# Tuning an antibody against a Coriobacteriales plasmid stabilization protein

Target sequence: MAYAVELTEYAESFLLDNVTSERVLERIERSVEMLAEYPEAGPSYNPDYAAARPPFPCRYLPLSDTPFTLYYLTDDEAQLVTVFDIEWTAGDPRARFTFV

Starting antibody Fv: VH: QVQLKQSGPGLVQPSQSLSITCTVSGFPLTTDDVHWVRQSPGKGLEWLGVINSRNKISYNTPFTSRLSINKDNSKSQVFFKMNSLQSNDTAIYYCARALSWSKGGFDYWGQGTLVTVSA VL: DILLTQSPVILSVSPGERVSFSCRASQSVSKRLHWYQQRTNGSPRLLIKYAFFSVSGIPSRFSGSGSGTDFTLSINSVESEDIADYYCQQVQSSSPTFGAGTKLELK

Backbone model:
Amino acid sequence: MAYAVELTEYAESFLLDNVTSERVLERIERSVEMLAEYPEAGPSYNPDYAAARPPFPCRYLPLSDTPFTLYYLTDDEAQLVTVFDIEWTAGDPRARFTFV
Amino acid sequence: QVQLKQSGPGLVQPSQSLSITCTVSGFPLTTDDVHWVRQSPGKGLEWLGVINSRNKISYNTPFTSRLSINKDNSKSQVFFKMNSLQSNDTAIYYCARALSWSKGGFDYWGQGTLVTVSA
Amino acid sequence: DILLTQSPVILSVSPGERVSFSCRASQSVSKRLHWYQQRTNGSPRLLIKYAFFSVSGIPSRFSGSGSGTDFTLSINSVESEDIADYYCQQVQSSSPTFGAGTKLELK
């Protein structure tokens, strides 16, 4: 059963501010849609990564044909995936999770 | 393939109710939103409301008191009802899909239902 | 509500000409502005999303630009199949609004 997917305003704003290629946008869109079918596709983010500790348990999905990584969480009760951050895969870890 | 099919044309007497059924295929109503928009010569394209993938409903403010949107996920049907029609409610009424996760616009539209409110 | 003002009301052009459609918002909508085409007796068709991304299947002659309050849809070489009405839509607010449209016609 497919999950609903949401992007937070922060994640959507990152996408609009930083994605300039239609192909990259389509790749992100397909990946978000894939998470609806496979919410556990991304590995669990290490909660003890000191350089960029997440505000809550989450998963990530590097998009290998783009410069971006999606950060998301799942709620099995609500059947919902929330993409709450998108960041440069090779970027400074301190840029992650700055929406707080 | 994504499709939205609407019930047929309507002739409505003043002060009566309008009912339109939008039957969708190619996507589940549990993952995407269905919006309602009308198009009239006087006001052009006018957003009426939405029922989202989690059954949350929002109406455009002028219509809040007379508009009701519901859906049946298992039948892939969205139901639009508007009460107390007047002649200025004469318009083409559309249902349209938007992806729940994105404000990326209405990417698929129904064929439209012409609603005429007779004098 | 956010008011979208489209200009001009009518564009009359010859095939092969470049044309531009203007949409101005009463307040910033960032890049949350979409463009639709509507042919006679047809439903609206999404052309450009987020001001500048073409939807899959849309001819490359269509392009969009702008951010904030001023937006442009362009056709770099008009074809006869492009005869239609064109609408902009903002989705910045919880209540989306549309412009009044610009009609494209051939001379």

The site on this plasmid stabilization protein is acidic. Its helices present E12, E22, E29 and E33 among hydrophobic L16, L25 and V32, while a strand contributes V5, E6 and L7.

Antibody residues are marked heavy or light, and unmarked residues belong to the target. Numbering is sequential along each chain. All structures and outcomes here are computed predictions, and none is measured. Each mutant is compared with the template, the best design so far.

## Heavy R54N and light K31N

Problem: Heavy R54 forms a salt bridge with E6, and light K31 hydrogen-bonds to the L16 backbone. What happens when both become asparagine?

Solution: The mutant is predicted to bind more weakly, so the template stays. No reliable pose emerges. The shorter side chains may miss their partners, but neither substitution can be singled out.

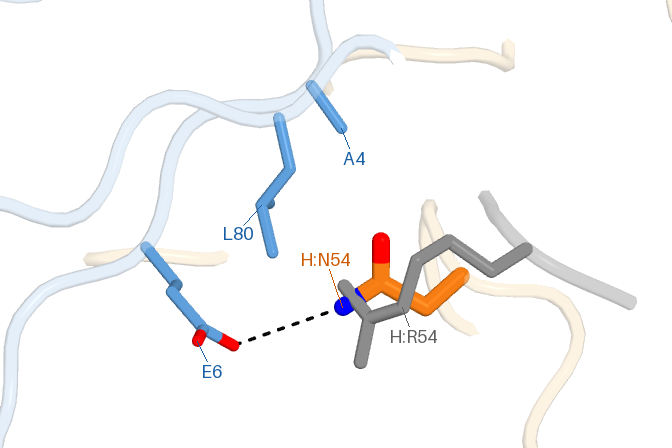
Heavy R54N near A4, E6 and L80, with the old side chain gray, the new one orange and target residues blue. In every panel, a dashed line is a polar contact in that particular model; the discussion ignores those that don't recur across predictions.

## Light Y50N

Problem: Light Y50 hydrogen-bonds to E12 and rests against L16. How does asparagine fare here?

Solution: Predicted binding is far weaker, and tyrosine stays. The pose is uncertain, but asparagine is probably too small to serve both partners.

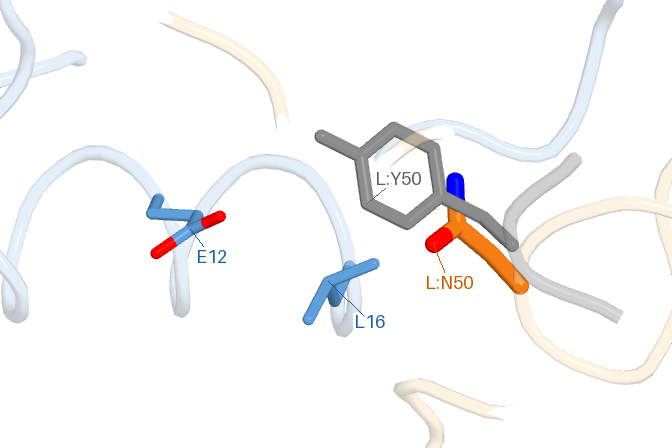
Light Y50N beside E12 and L16.

## Heavy L99R and heavy W101Y

Problem: Heavy L99 grazes E33. Heavy W101 shares a backbone hydrogen bond with V5 and contacts V5, E6, L7, E29 and V32. What do arginine and tyrosine do in their places?

Solution: This mutant is predicted to bind more tightly and becomes the template. Heavy R99 forms a salt bridge with E33. Heavy Y101 keeps the backbone bond, lies against V5, E29, V32 and E33, and hydrogen-bonds to E33. Engaging that glutamate plausibly helps, though the credit cannot be divided.

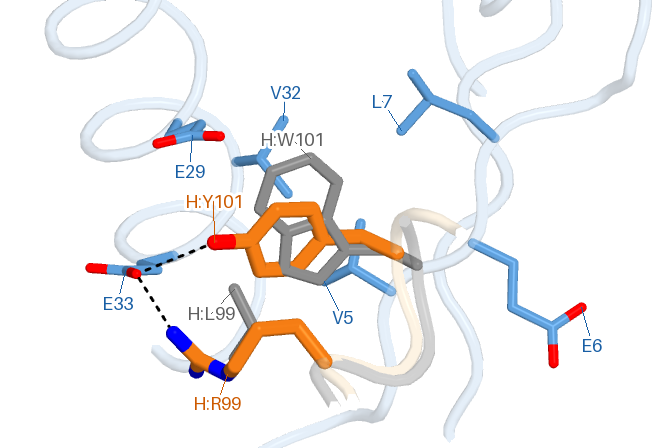
Heavy L99R and heavy W101Y with V5, E29, V32 and E33.

## Light R32E

Problem: Light R32 makes a salt bridge with E12, hydrogen-bonds to S13 and touches L16. What follows from reversing its charge?

Solution: The mutant is predicted to bind far more weakly and is dropped. It has no dependable pose; glutamate probably turns attraction to E12 into repulsion.

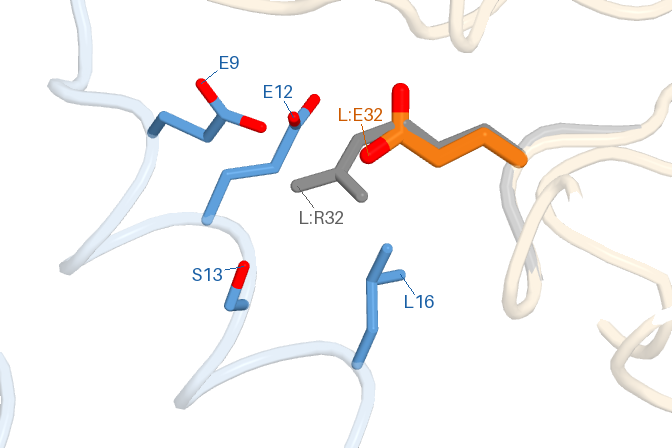
Light R32E laid onto the template's pose, with E9, E12, S13 and L16.

## Heavy K103Y and light Y50N

Problem: The backbone of heavy K103 hydrogen-bonds to E12. Light Y50 also bonds to E12 and lies against E12 and L16. What if they become tyrosine and asparagine, respectively?

Solution: Far weaker binding is predicted, with no clear pose, and the template stands. Light Y50N was very costly alone and may account for this, leaving the effect of heavy K103Y unknown.

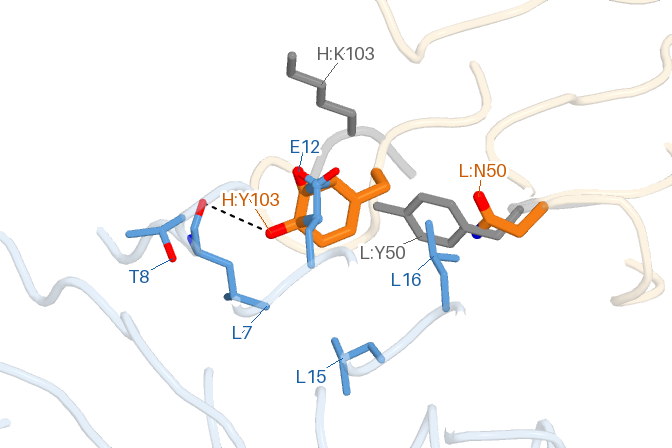
Heavy K103Y and light Y50N with L7, E12 and L16.

## Heavy Y101H

Problem: Heavy Y101 hydrogen-bonds to the V5 backbone and to E33, amid V5, E29, V32 and E33. How does histidine compare?

Solution: It is predicted to bind more weakly and is not kept. Histidine still touches V5 and V32 but loses both hydrogen bonds, suggesting that its smaller ring cannot span the site. Elsewhere, heavy T31 leaves A2, while heavy R54 gains packing with A4 and heavy R99 with E33.

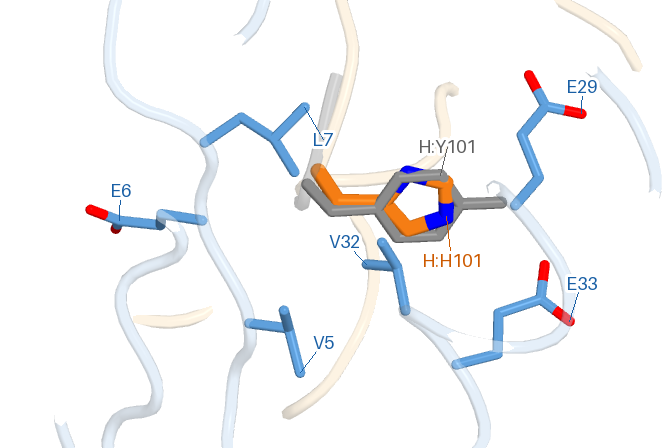
Heavy Y101H with V5, E29, V32 and E33.

## Heavy Y101R and light Y50F

Problem: Heavy Y101 links V5 to E33, while light Y50 contacts E12 and L16. What comes of substituting arginine and phenylalanine, respectively?

Solution: The pair is predicted to bind far more weakly, and both tyrosines remain. No pose is trustworthy. Losing the heavy-chain ring, the light-chain hydroxyl or both could be responsible.

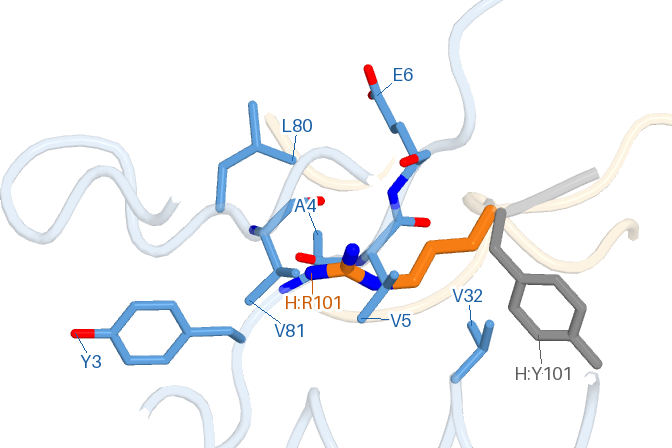
Heavy Y101R laid onto the template's pose, with Y3, V5, V32 and L80.

## Light F52E

Problem: Light F52 only brushes V19, T20 and E22. What does glutamate do here?

Solution: Predicted binding is about the same, so the template stays. Light E52 skims V19, light F53 picks up T20, and light K31 loses its bond to L16. This position seems peripheral enough to tolerate a negative charge.

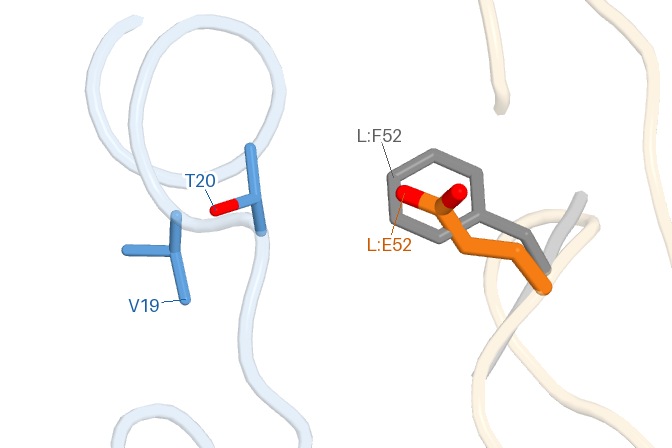
Light F52E near V19 and T20.

## Heavy Y101K

Problem: Heavy Y101 sits against V5, E29, V32 and E33. How does lysine fare among these valines and glutamates?

Solution: The mutant is predicted to bind far more weakly and is set aside. Its pose is unresolved, but positive charge apparently cannot replace a broad aromatic surface.

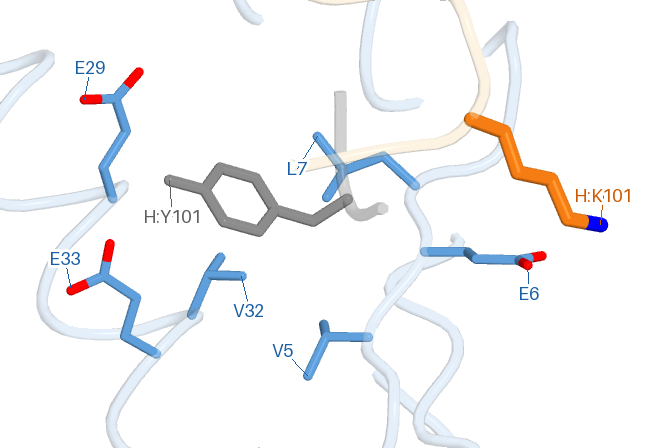
Heavy Y101K laid onto the template's pose, with V5, E29, V32 and E33.

## Heavy S102Y

Problem: Heavy S102 makes only glancing contact with E12. What happens with the much larger tyrosine?

Solution: Tighter binding is predicted, making this the template. Heavy Y102 lies against E29 and hydrogen-bonds to it, while heavy Y101 adds a backbone bond with L7. The gain likely comes from reaching surface that serine could not.

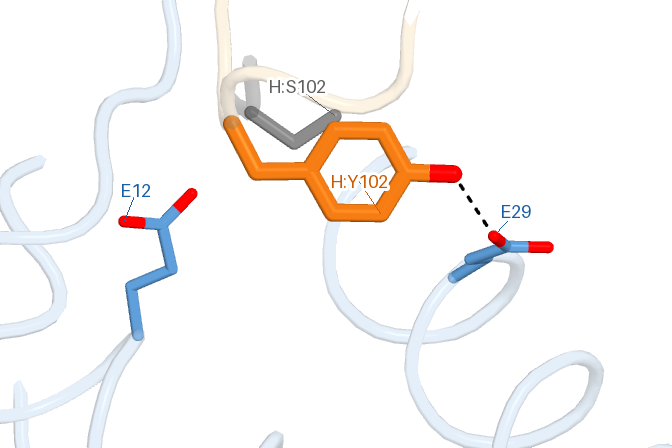
Heavy S102Y with E12 and E29.

## Heavy Y101N and light Y50F

Problem: Heavy Y101 now hydrogen-bonds to V5, L7 and E33, and light Y50 to E12. What if they become asparagine and phenylalanine, respectively?

Solution: This mutant is predicted to bind far more weakly and is discarded. No pose is convincing. The loss fits a need for a large ring at heavy 101, although light Y50F may contribute.

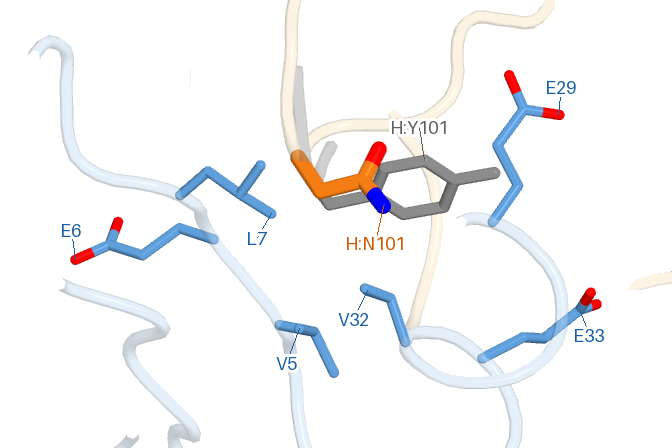
Heavy Y101N with V5, L7, V32 and E33.

## Light V29I

Problem: Light V29 has no lasting contact with the target. What does the slightly larger isoleucine do?

Solution: Predicted binding is essentially unchanged, and valine stays. Heavy Y101 loses its packing against E29. Isoleucine also stays off the target, which may explain the tolerance.

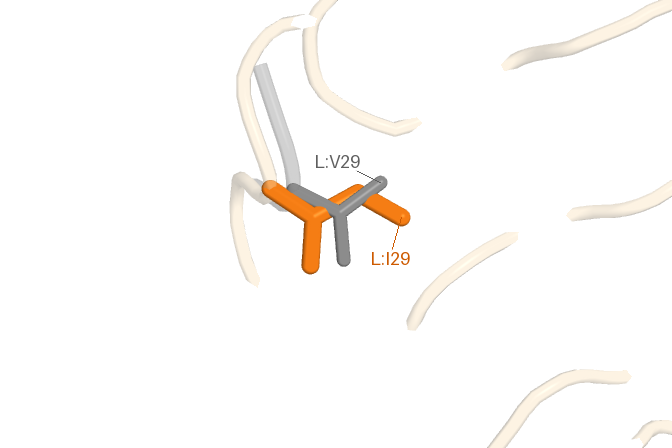
Light V29I, with no target residue close enough to draw.

## Heavy G105V

Problem: Heavy G105 makes no consistent target contact. What does valine do in its place?

Solution: The mutant is predicted to bind more tightly and becomes the template. Valine makes no steady contact either. Heavy K103 trades its backbone bond to E12 for a salt bridge with E6, and heavy Y101 loses its L7 bond and E29 packing. Valine may reshape or stiffen the loop, but the contacts alone do not explain the gain.

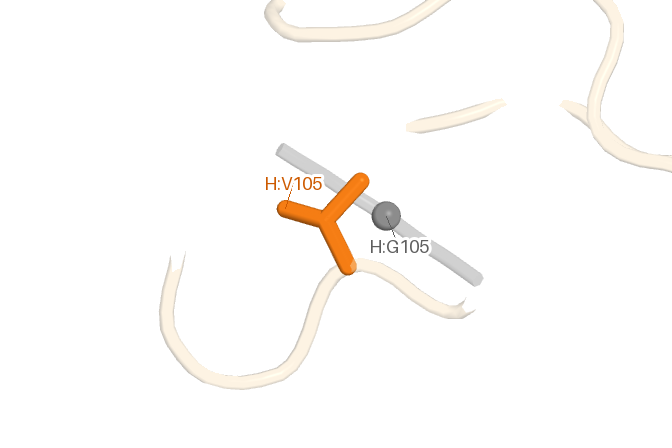
Heavy G105V, with no target residue close enough to draw.

## Heavy R99K

Problem: Heavy R99 forms a salt bridge with E33. How does lysine compare?

Solution: Predicted binding holds level, and the template keeps arginine. Lysine makes the same bridge, so either positive side chain seems to serve.

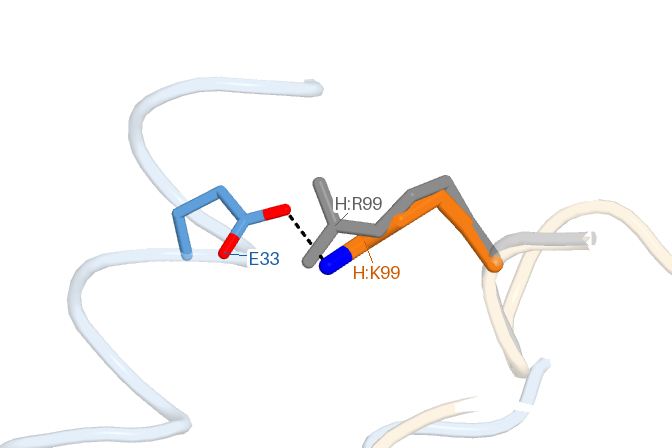
Heavy R99K beside E33.

## Heavy R54G

Problem: Heavy R54 pairs with E6 and leans on L80. What happens when glycine removes its side chain?

Solution: The mutant is predicted to bind about equally well and is not adopted. Both contacts vanish, so they appear dispensable. This casts suspicion on light K31N in the first mutant, though both the template and the heavy substitution differ.

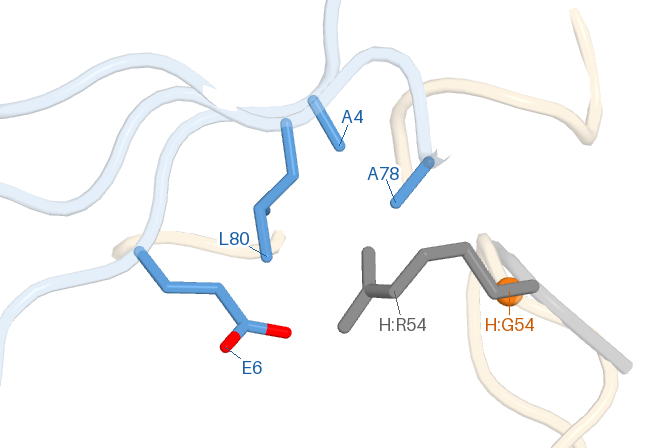
Heavy R54G with A4, E6, A78 and L80.

## Light F53V

Problem: Light F53 covers V19, E22 and L25. How does valine fare?

Solution: Weaker binding is predicted, so phenylalanine stays. Valine reaches only L25, and light K31 loses its packing against L16. The patch probably needs a larger hydrophobic group.

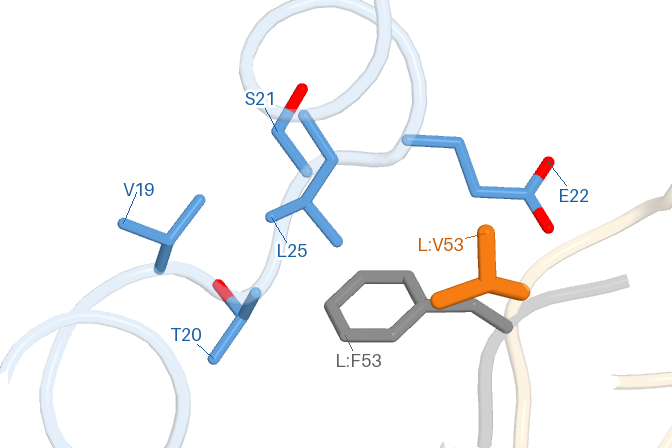
Light F53V with V19, E22 and L25.

## Heavy S53A

Problem: Heavy S53 lightly touches A4. What follows when alanine removes its hydroxyl?

Solution: Predicted binding is much the same, and the template stands. Alanine still grazes A4, suggesting that the hydroxyl adds little.

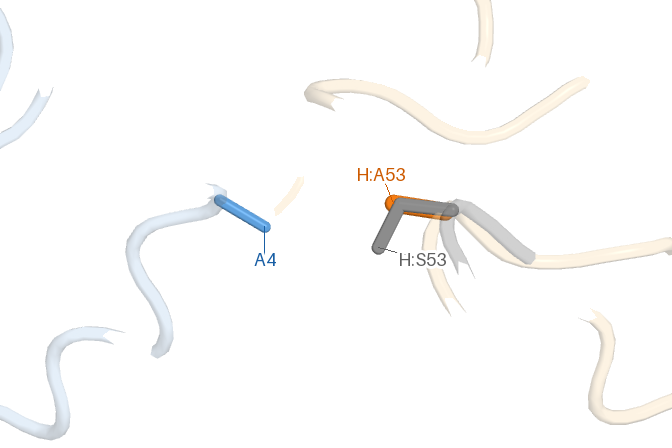
Heavy S53A near A4.

## Heavy L99R, W101Y, S102Y and G105V together

The best design carries these four substitutions, all in CDR-H3. It is predicted to bind far more tightly than the starting antibody, with a confidently modelled interface.

Final sequence: VH: QVQLKQSGPGLVQPSQSLSITCTVSGFPLTTDDVHWVRQSPGKGLEWLGVINSRNKISYNTPFTSRLSINKDNSKSQVFFKMNSLQSNDTAIYYCARARSYYKGVFDYWGQGTLVTVSA VL: DILLTQSPVILSVSPGERVSFSCRASQSVSKRLHWYQQRTNGSPRLLIKYAFFSVSGIPSRFSGSGSGTDFTLSINSVESEDIADYYCQQVQSSSPTFGAGTKLELK

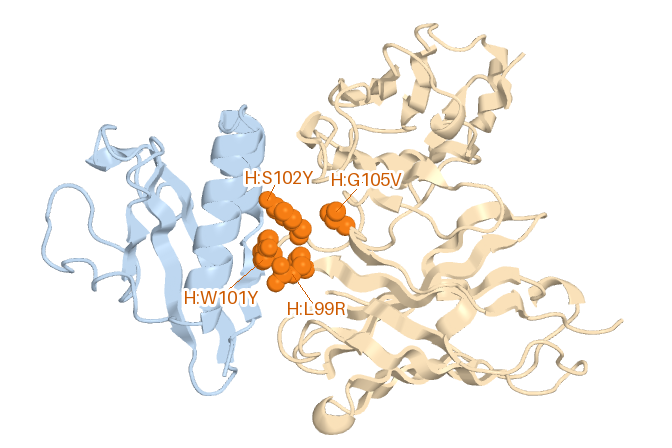
The final complex, with the target pale blue, the antibody pale orange and the substituted side chains as orange spheres.

The predictions favor aromatic rings at the core of the interface: tyrosine at heavy 101 spanning V5 and E33, at heavy 102 against E29, and at light 50 joining E12 and L16, plus phenylalanine at light 53 over V19 and L25. They also favor positive charges facing glutamates, with arginine at light 32 for E12 and arginine or lysine at heavy 99 for E33. Valine at heavy 105 appears to help indirectly.

Heavy 53, heavy 54, light 29 and light 52 each tolerate the single substitution tried. The changes to avoid are a negative charge at light 32, small side chains at light 50 or light 53, and a smaller ring or a non-aromatic side chain at heavy 101.